The target was a Flavobacteriaceae protein annotated as containing a pyrroline-5-carboxylate reductase catalytic N-terminal domain. Its site combined helices, strands and loops, and presented an aromatic side chain among many charged and polar ones.

Target sequence: MMTPKTMAILGDTGKFSPAMLEILARLDLRLLFVSEDEALKKELKKELRDLKTIGEIDFTGCEREGCWEADIIVLYKPDANRSSHMERIKEVATQKIVLVISDEIGPQEIGGLKKLLPNSMVVQVAFSTQQKNIKVCSEDIKVKAEVKRLFEPSGIQIN

Starting design, a 64-residue minibinder: PSRRKGGATEQELQEAARLFVELVEAPSPEERERLRRELERIAERSPNRRFARRLRERIARAMQ

Backbone model:
């Protein structure tokens, strides 16, 4: 059982909620954002610095390299047309936890992602801004526990 | 900027990633050991020491 070292964050939508950034700021790991958007990088650096982020904050413009370095890959609010995206990272996501952070994706969509990433441990994390909690959705007791431990330093309620 | 130090070339990364998929899918301990040795050779030949170190860490974790 490994302790996560680097979390690569994909889905450069530029739309991290303030609450999500507060959660990320408390995680005890290196945050590696995948983005080529210089304005977004500047904004994220400022916001995460203001939150006194615990871990290192890094950026890469190469998605495959970011996923390769990562111990955990995060898909933040992934778009509906994600098949080609998953195909691009499938090999570099092998034997890694892939966190899907979205409260808008149901069991059917998660099943589809698991089929697209057959050698990854795909786990949905549902974040509720209104209730200020997360729900970790996994049938794998060990993986579920590991993901819950990942978020414990944030202080958010974990269901 | 887009510039990154210590990274793997696309070719090294592609080869290592493909071999890891084969390793995960390997049906026998003999095939797993052959694939481990191939991955070790990539790490040994790589001029990129950061990539080689990470690859060895990945190999060790995969063989647990």
């Amino acid at each position: 059982m490994m302790t996560p070292k680097t979390m690569a964050i994909l889905g450069d939508t530029g739309k991290f909620s303030p609450a999500m950034l507060e959660i990320l700021a408390r995680l005890d790991l290196r945050l590696l954002f995948v983005s080529e958007d210089e304005a977004l990088k500047k904004e994220l650096k400022k916001e995460l610095r203001d939150l006194k982020t615990i871990g290192e904050i890094d950026f890469t413009g190469c998605e495959r390299e970011g996923c390769w370095e990562a111990d955990i890959i995060v898909l933040y609010k992934p778009d509906a047309n994600r098949s080609s995206h998953m195909e691009r990272i499938k090999e570099v996501a092998t034997q890694k936890i892939v966190l899907v952070i979205s409260d808008e994706i149901g069991p059917q969509e998660i099943g589809g992602l698991k089929k697209l990433l057959p050698n990854s441990m795909v786990v949905q994390v549902a974040f509720s801004t209104q209730q200020k909690n997360i729900k970790v959705c996994s049938e794998d007791i060990k993986v579920k526990a590991e993901v819950k431990r990942l978020f414990e330093p944030s202080g958010i309620q974990i269901n | 900027p887009s510039r990154r130090k210590g990274g793997a070339t696309e070719q090294e990364l592609q080869e290592a990633a493909r071999l890891f998929v084969e390793l995960v899918e390997a049906p026998s301990p003999e095939e797993r050991e052959r694939l481990r040795r191939e991955l070790e050779r990539i790490a040994e030949r790589s001029p990129n020491r950061r990539f080689a170190r990470r690859l060895r860490e990945r190999i060790a974790r995969a063989m647990q």

The binder met the target mainly through helices 1 and 3, which faced target Arg64 to Asp71 and Glu91 to Lys96. All structures and effects on binding were computed rather than measured.

Round 1 tested p.Leu13Ala in helix 1, where the leucine had packed against target Arg64, Glu65 and Trp68. The predicted affinity fell, and the starting design remained the current lead. The variant could not be placed reliably on the target, but a methyl group was probably too small to cover the surface that leucine had buried.

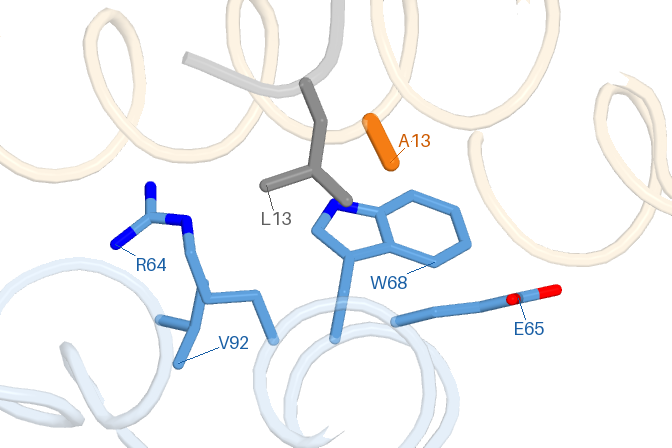
Close-up of p.Leu13Ala with target Arg64, Glu65, Trp68 and Val92, showing the old side chain in gray, the new one in orange and target residues in blue. The close-ups each come from a single predicted structure, whose polar contacts are dashed; the description keeps to bonds found in a majority of the models.

Round 2 introduced p.Arg18Ile at a helix 1 residue that only grazed target Glu91. The binder was expected to grip about as tightly as the current lead, which was retained. Isoleucine made no stable target contact, and binder Arg54 stopped packing against target Glu69. The arginine at position 18 had apparently contributed little.

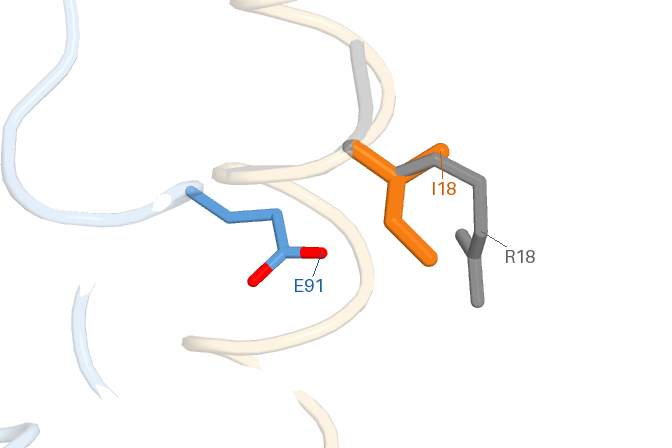
Close-up of p.Arg18Ile with target Glu91.

Round 3 combined p.Phe20Ala + p.Val21Leu in helix 1, where the phenylalanine lay against target Trp68 and the valine against target Glu91. The modelled complex seemed more loosely bound, and the pair was dropped. No dependable binding arrangement emerged. Loss of the aromatic ring, crowding by the longer leucine, or both could have been responsible.

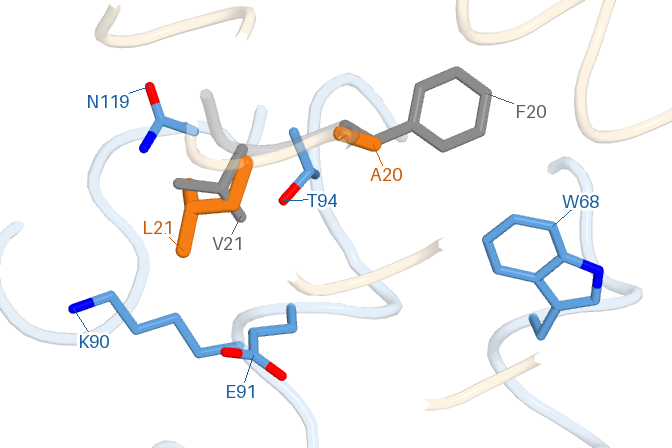
Close-up of p.Phe20Ala + p.Val21Leu with target Trp68, Lys90, Glu91, Thr94 and Asn119.

Round 4 paired p.Glu10His + p.Glu57Gln. Binder Glu10, in helix 1, had formed a salt bridge with target Arg64, while binder Glu57, in helix 3, had no persistent contact. The variant was predicted to bind about as strongly as the current lead and was not adopted. The histidine merely brushed target Cys62, and the glutamine stayed out of the interface. The salt bridge thus appeared dispensable, as solvent-exposed ion pairs often are.

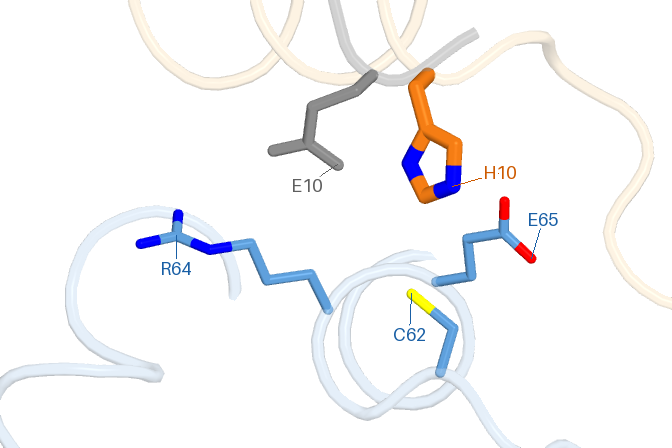
Close-up of p.Glu10His with target Cys62, Arg64 and Glu65.

Round 5 made p.Gly7Asn in the N-terminal loop, where the glycine had lightly touched target Glu65. The computed affinity stayed where it was, and glycine was kept. The asparagine found no lasting partner. Binder Gln14 lost its hydrogen bond to target Arg64 and binder Phe20 left target Trp68, suggesting that neither contact was critical.

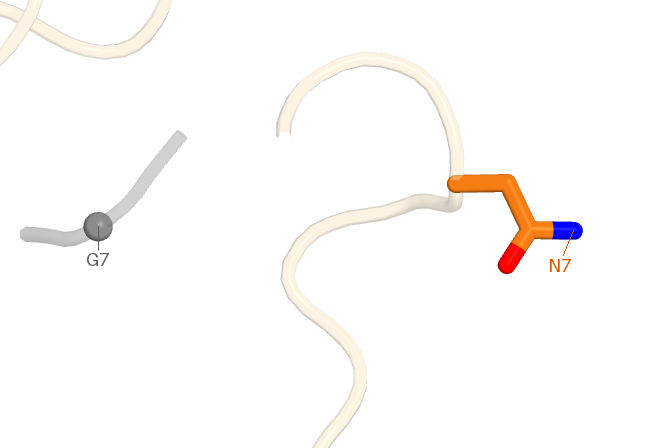
Close-up of p.Gly7Asn, with the old binder laid onto the new pose and no target residue near enough to be drawn.

Round 6 examined p.Arg54Leu in helix 3, where the arginine had packed against target Glu69 and hydrogen-bonded to its backbone. The binder was predicted to grip far more tightly, and this variant became the current lead. Leucine kept the packing without the hydrogen bond. Binder Phe20 shifted from target Trp68 to Thr94, while binder Ala16 left target Trp68 and binder Gln14 lost its hydrogen bond to target Glu91. A compact nonpolar group may have covered the glutamate's aliphatic stem at less cost in desolvation and flexibility, although the contacts alone did not explain so large a gain.

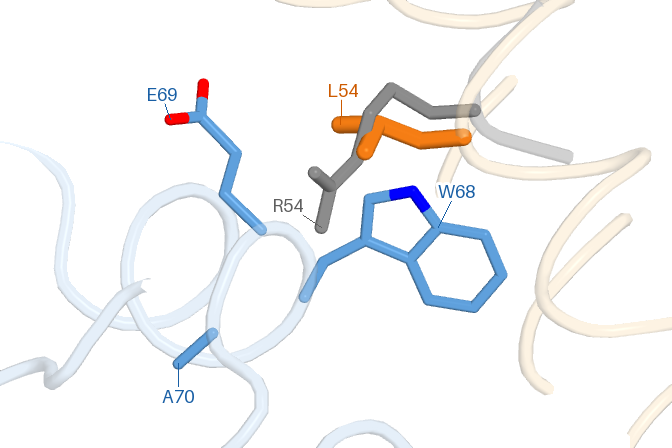
Close-up of p.Arg54Leu with target Trp68, Glu69 and Ala70.

Round 7 joined p.Leu13Ile + p.Val24Leu in helix 1. Binder Leu13 had rested on target Arg64, Glu65 and Trp68, and binder Val24 on target Thr94 and Gln95. The modelled complex seemed less tightly bound, so neither replacement was kept. Ile13 held the same partners, but Leu24 retained only Gln95. Binder Ala17 reached target Val92, whereas binder Phe20 left target Thr94 and binder Glu25 lost its hydrogen bond to target Asn119. The longer residue at 24 may have displaced this end of the helix, but its effect was not isolated.

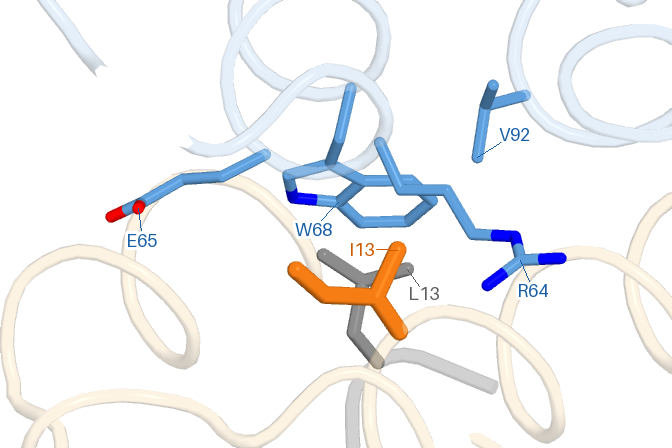
Close-up of p.Leu13Ile with target Arg64, Glu65, Trp68 and Val92.

Round 8 applied p.Glu25Met + p.Phe51Trp. The helix 1 glutamate had hydrogen-bonded to target Asn119, and the helix 3 phenylalanine had packed against target Trp68. The variant was predicted to bind far less strongly than the current lead and was discarded. Its position on the target was too uncertain to assign contacts. Methionine is a poor hydrogen-bond partner and the larger indole may not have fitted beside Trp68, so either could have contributed.

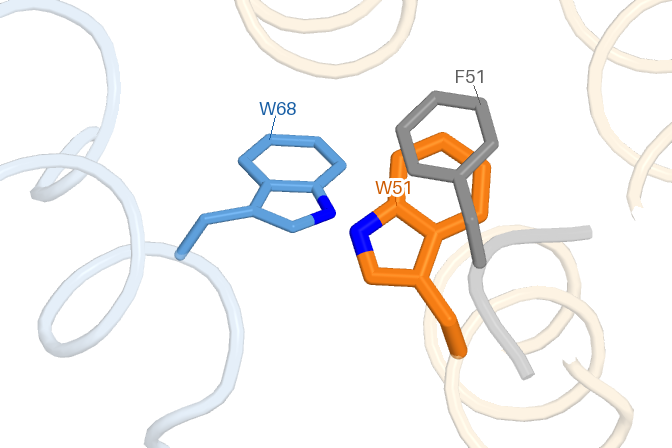
Close-up of p.Phe51Trp with target Trp68.

Round 9 tested p.Leu55Asn at another helix 3 residue that packed against target Trp68. The predicted affinity fell sharply, and leucine was retained. Asparagine scarcely reached the ring, and target Glu69 lost both its salt bridge with binder Arg50 and its backbone hydrogen bond with binder Arg58. New packing of binder Ala16 on target Trp68 and binder Arg58 on target Lys96 did not compensate. A polar amide was probably a poor substitute for nonpolar cover over the indole.

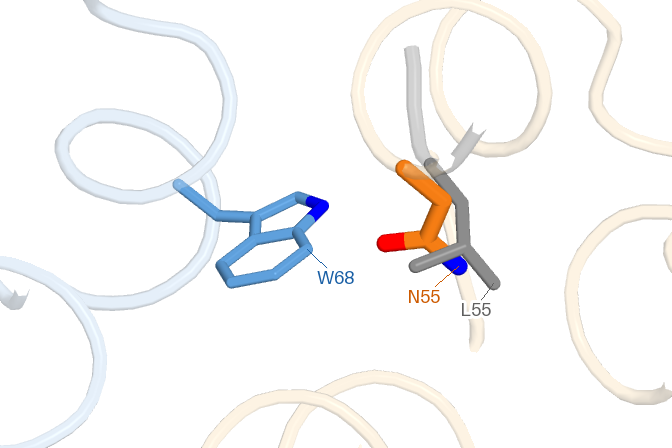
Close-up of p.Leu55Asn with target Trp68.

Round 10 combined p.Ala17Tyr + p.Leu54Arg, the latter restoring the starting residue. The helix 1 alanine had packed against target Glu91, and the leucine against target Glu69. The binder was expected to grip more loosely than the current lead, which stood. Tyrosine spread across target Arg64, Trp68, Glu91 and Val92, while arginine bonded to the backbone of target Glu69 and formed a salt bridge with target Asp71. However, binder Leu13 left target Trp68, binder Val24 left target Gln95, and binder Glu10 approached the like-charged target Glu65. Given round 6, the reversion could have explained the decline, leaving the tyrosine's own effect unresolved.

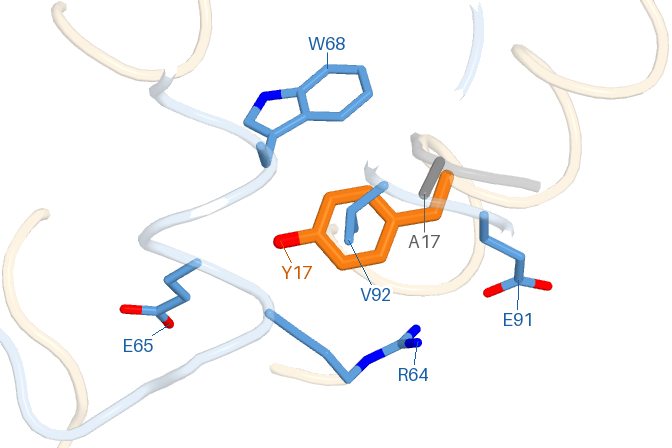
Close-up of p.Ala17Tyr with target Arg64, Glu65, Trp68, Glu91 and Val92.

Round 11 introduced p.Val21Thr in helix 1, where valine now packed against target Glu91 and Thr94. The modelled complex seemed more tightly bound, and the variant became the current lead, carrying Leu54 with it. Threonine hydrogen-bonded to target Thr94 and to the backbone of target Glu91. Its hydroxyl probably satisfied these polar groups while preserving valine's compact, branched shape.

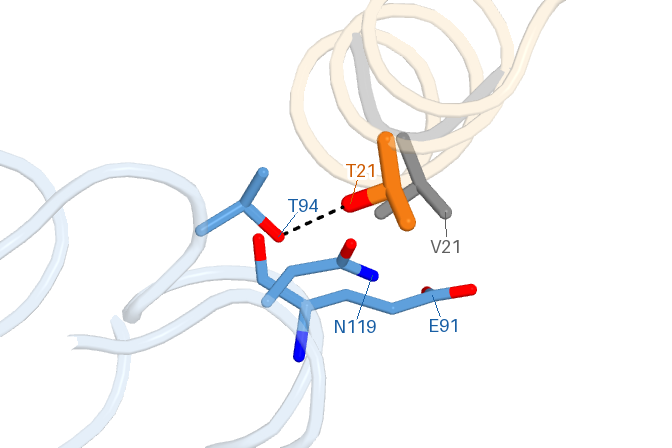
Close-up of p.Val21Thr with target Glu91, Thr94 and Asn119.

Round 12 made p.Arg18Lys, replacing an arginine that by then packed against target Glu91. The variant was predicted to bind about as strongly as the current lead and was not carried forward. Lysine made only glancing contact with the glutamate. As with isoleucine earlier, the result suggested that the arginine side chain mattered little.

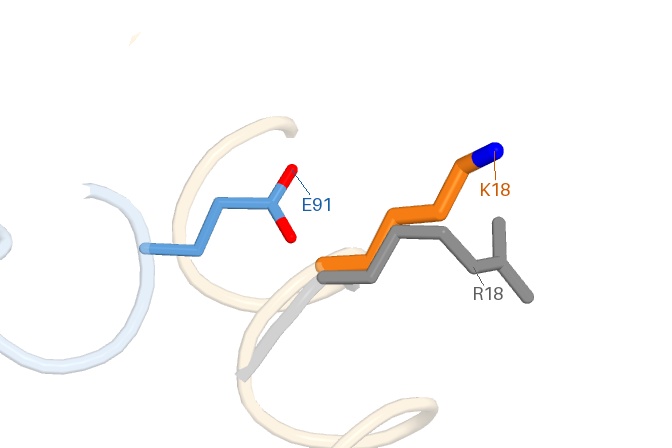
Close-up of p.Arg18Lys with target Glu91.

Round 13 examined p.Phe20Tyr, adding a hydroxyl to the ring that lay on target Thr94. The computed affinity fell, and phenylalanine was kept. Tyrosine touched both target Thr94 and Gln95, and binder Arg58 gained packing on target Trp68, while binder Arg18 left target Glu91. The contacts gave no clear explanation, though partial burial of an unpaired hydroxyl may have been costly.

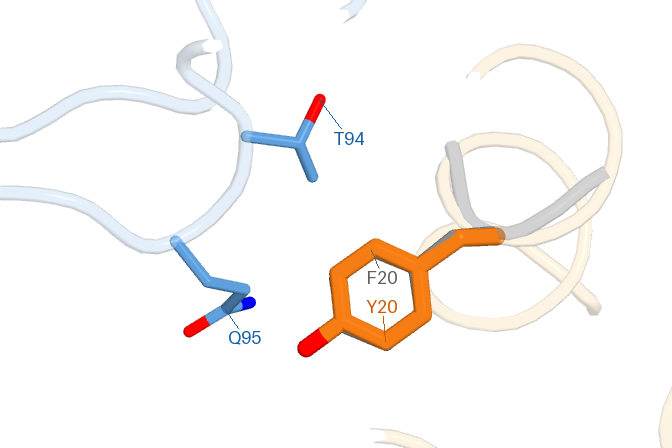
Close-up of p.Phe20Tyr with target Thr94 and Gln95.

Round 14 paired p.Leu54Asn + p.Arg58Ile in helix 3. The leucine had packed against target Glu69. The arginine had hydrogen-bonded to the backbone of target Trp68 and Ala70 and formed a salt bridge with target Asp71, close to the like-charged target Lys96. The binder was predicted to grip more loosely, and the current lead was unchanged. Asparagine only skimmed target Trp68 and Glu69, isoleucine packed against Trp68, and binder Arg18 again left target Glu91. Nonpolar packing at 54 and polar bonding at 58 were lost together, and either could have accounted for the decline.

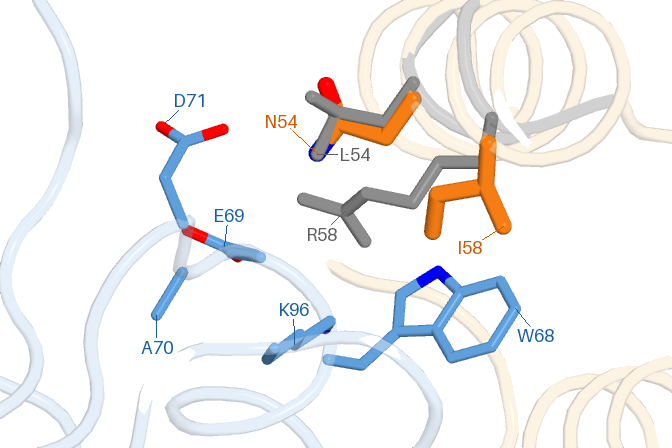
Close-up of p.Leu54Asn + p.Arg58Ile with target Trp68, Glu69, Ala70, Asp71 and Lys96.

Round 15 tested p.Pro1Ser at the binder's N terminus, which had no stable target contact. The modelled complex seemed just as tightly bound, and proline was retained. Serine was equally unengaged, consistent with a loose chain end.

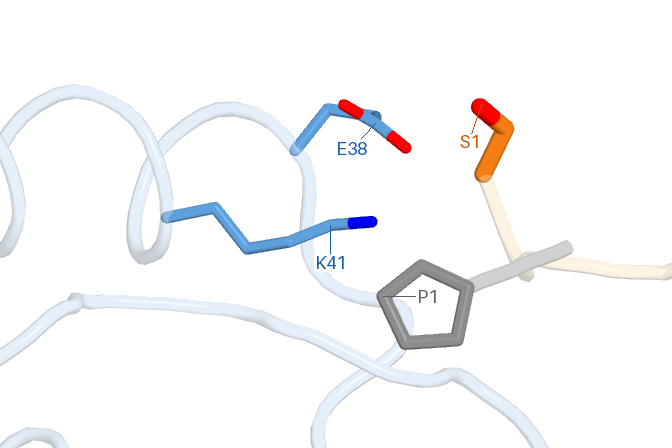
Close-up of p.Pro1Ser with target Glu38 and Lys41, the old binder laid onto the new pose.

Round 16 joined p.Gln14Asn + p.Arg18Pro in helix 1. The glutamine no longer had a steady target partner, and the arginine packed against target Glu91. The variant was predicted to bind far more strongly and became the current lead. Asparagine hydrogen-bonded to target Arg64, and proline kept the packing on Glu91. In the N-terminal loop, binder Pro1 settled on target Cys62 and binder Ser2 formed a backbone hydrogen bond with target Gly61, although binder Arg4 neared the like-charged target Arg30. Binder Thr21 lost its bond to the Glu91 backbone. Proline can bend a helix and may have helped to reposition the loop, but neither replacement was tested alone.

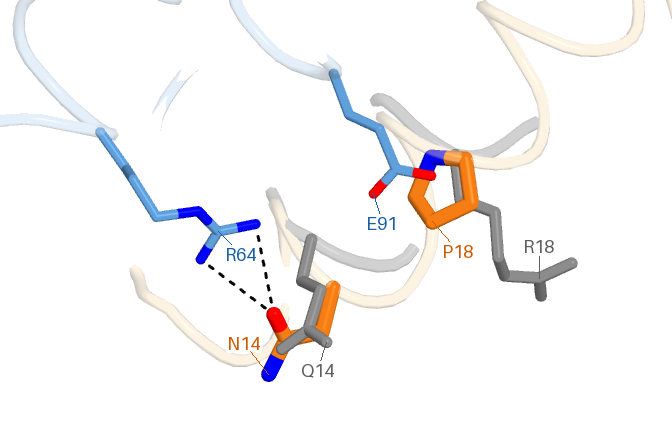
Close-up of p.Gln14Asn + p.Arg18Pro with target Arg64 and Glu91.

The best design overall carried p.Gln14Asn + p.Arg18Pro + p.Val21Thr + p.Arg54Leu. It was predicted to bind far more strongly than the starting design, through a confidently modelled interface.

Final sequence: PSRRKGGATEQELNEAAPLFTELVEAPSPEERERLRRELERIAERSPNRRFARLLRERIARAMQ

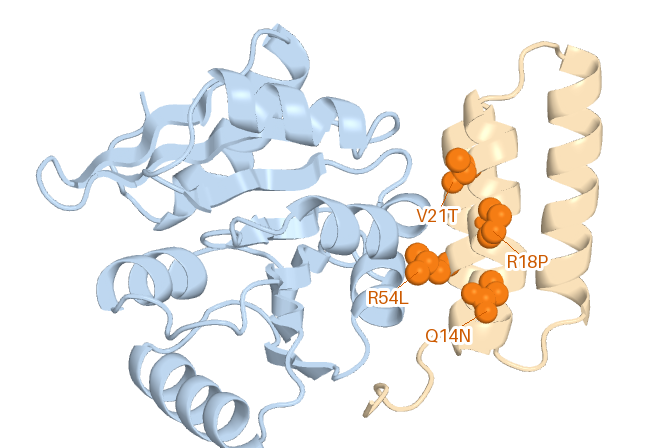
The whole final complex, with the target in pale blue, the binder in pale orange and side chains that differ from the start as orange spheres.

Overall, the predictions favored nonpolar cover around target Trp68, supplied by binder Leu13, Phe51, Leu54 and Leu55, with single replacements supporting leucine at 13, 54 and 55. Near target Thr94 they favored phenylalanine at binder position 20 and a small hydroxyl-bearing residue at 21. Binder Asn14 and Pro18, facing target Arg64 and Glu91, were supported as a pair.

The final interface also used binder Arg4 against target Asp58, Glu65 and Glu69, binder Arg58 against target Asp71 and the adjacent backbone, and binder Val24 and Glu25 against target Thr94, Gln95 and Asn119, though none was varied alone. The replacements tried at binder positions 1, 7, 10 and 57 made little difference. The predictions disfavored shrinking Leu13, placing polar or charged residues at 54 or 55, and adding a hydroxyl to Phe20. Larger residues at 21, 24 and 51 also warranted caution, although that evidence came only from paired replacements.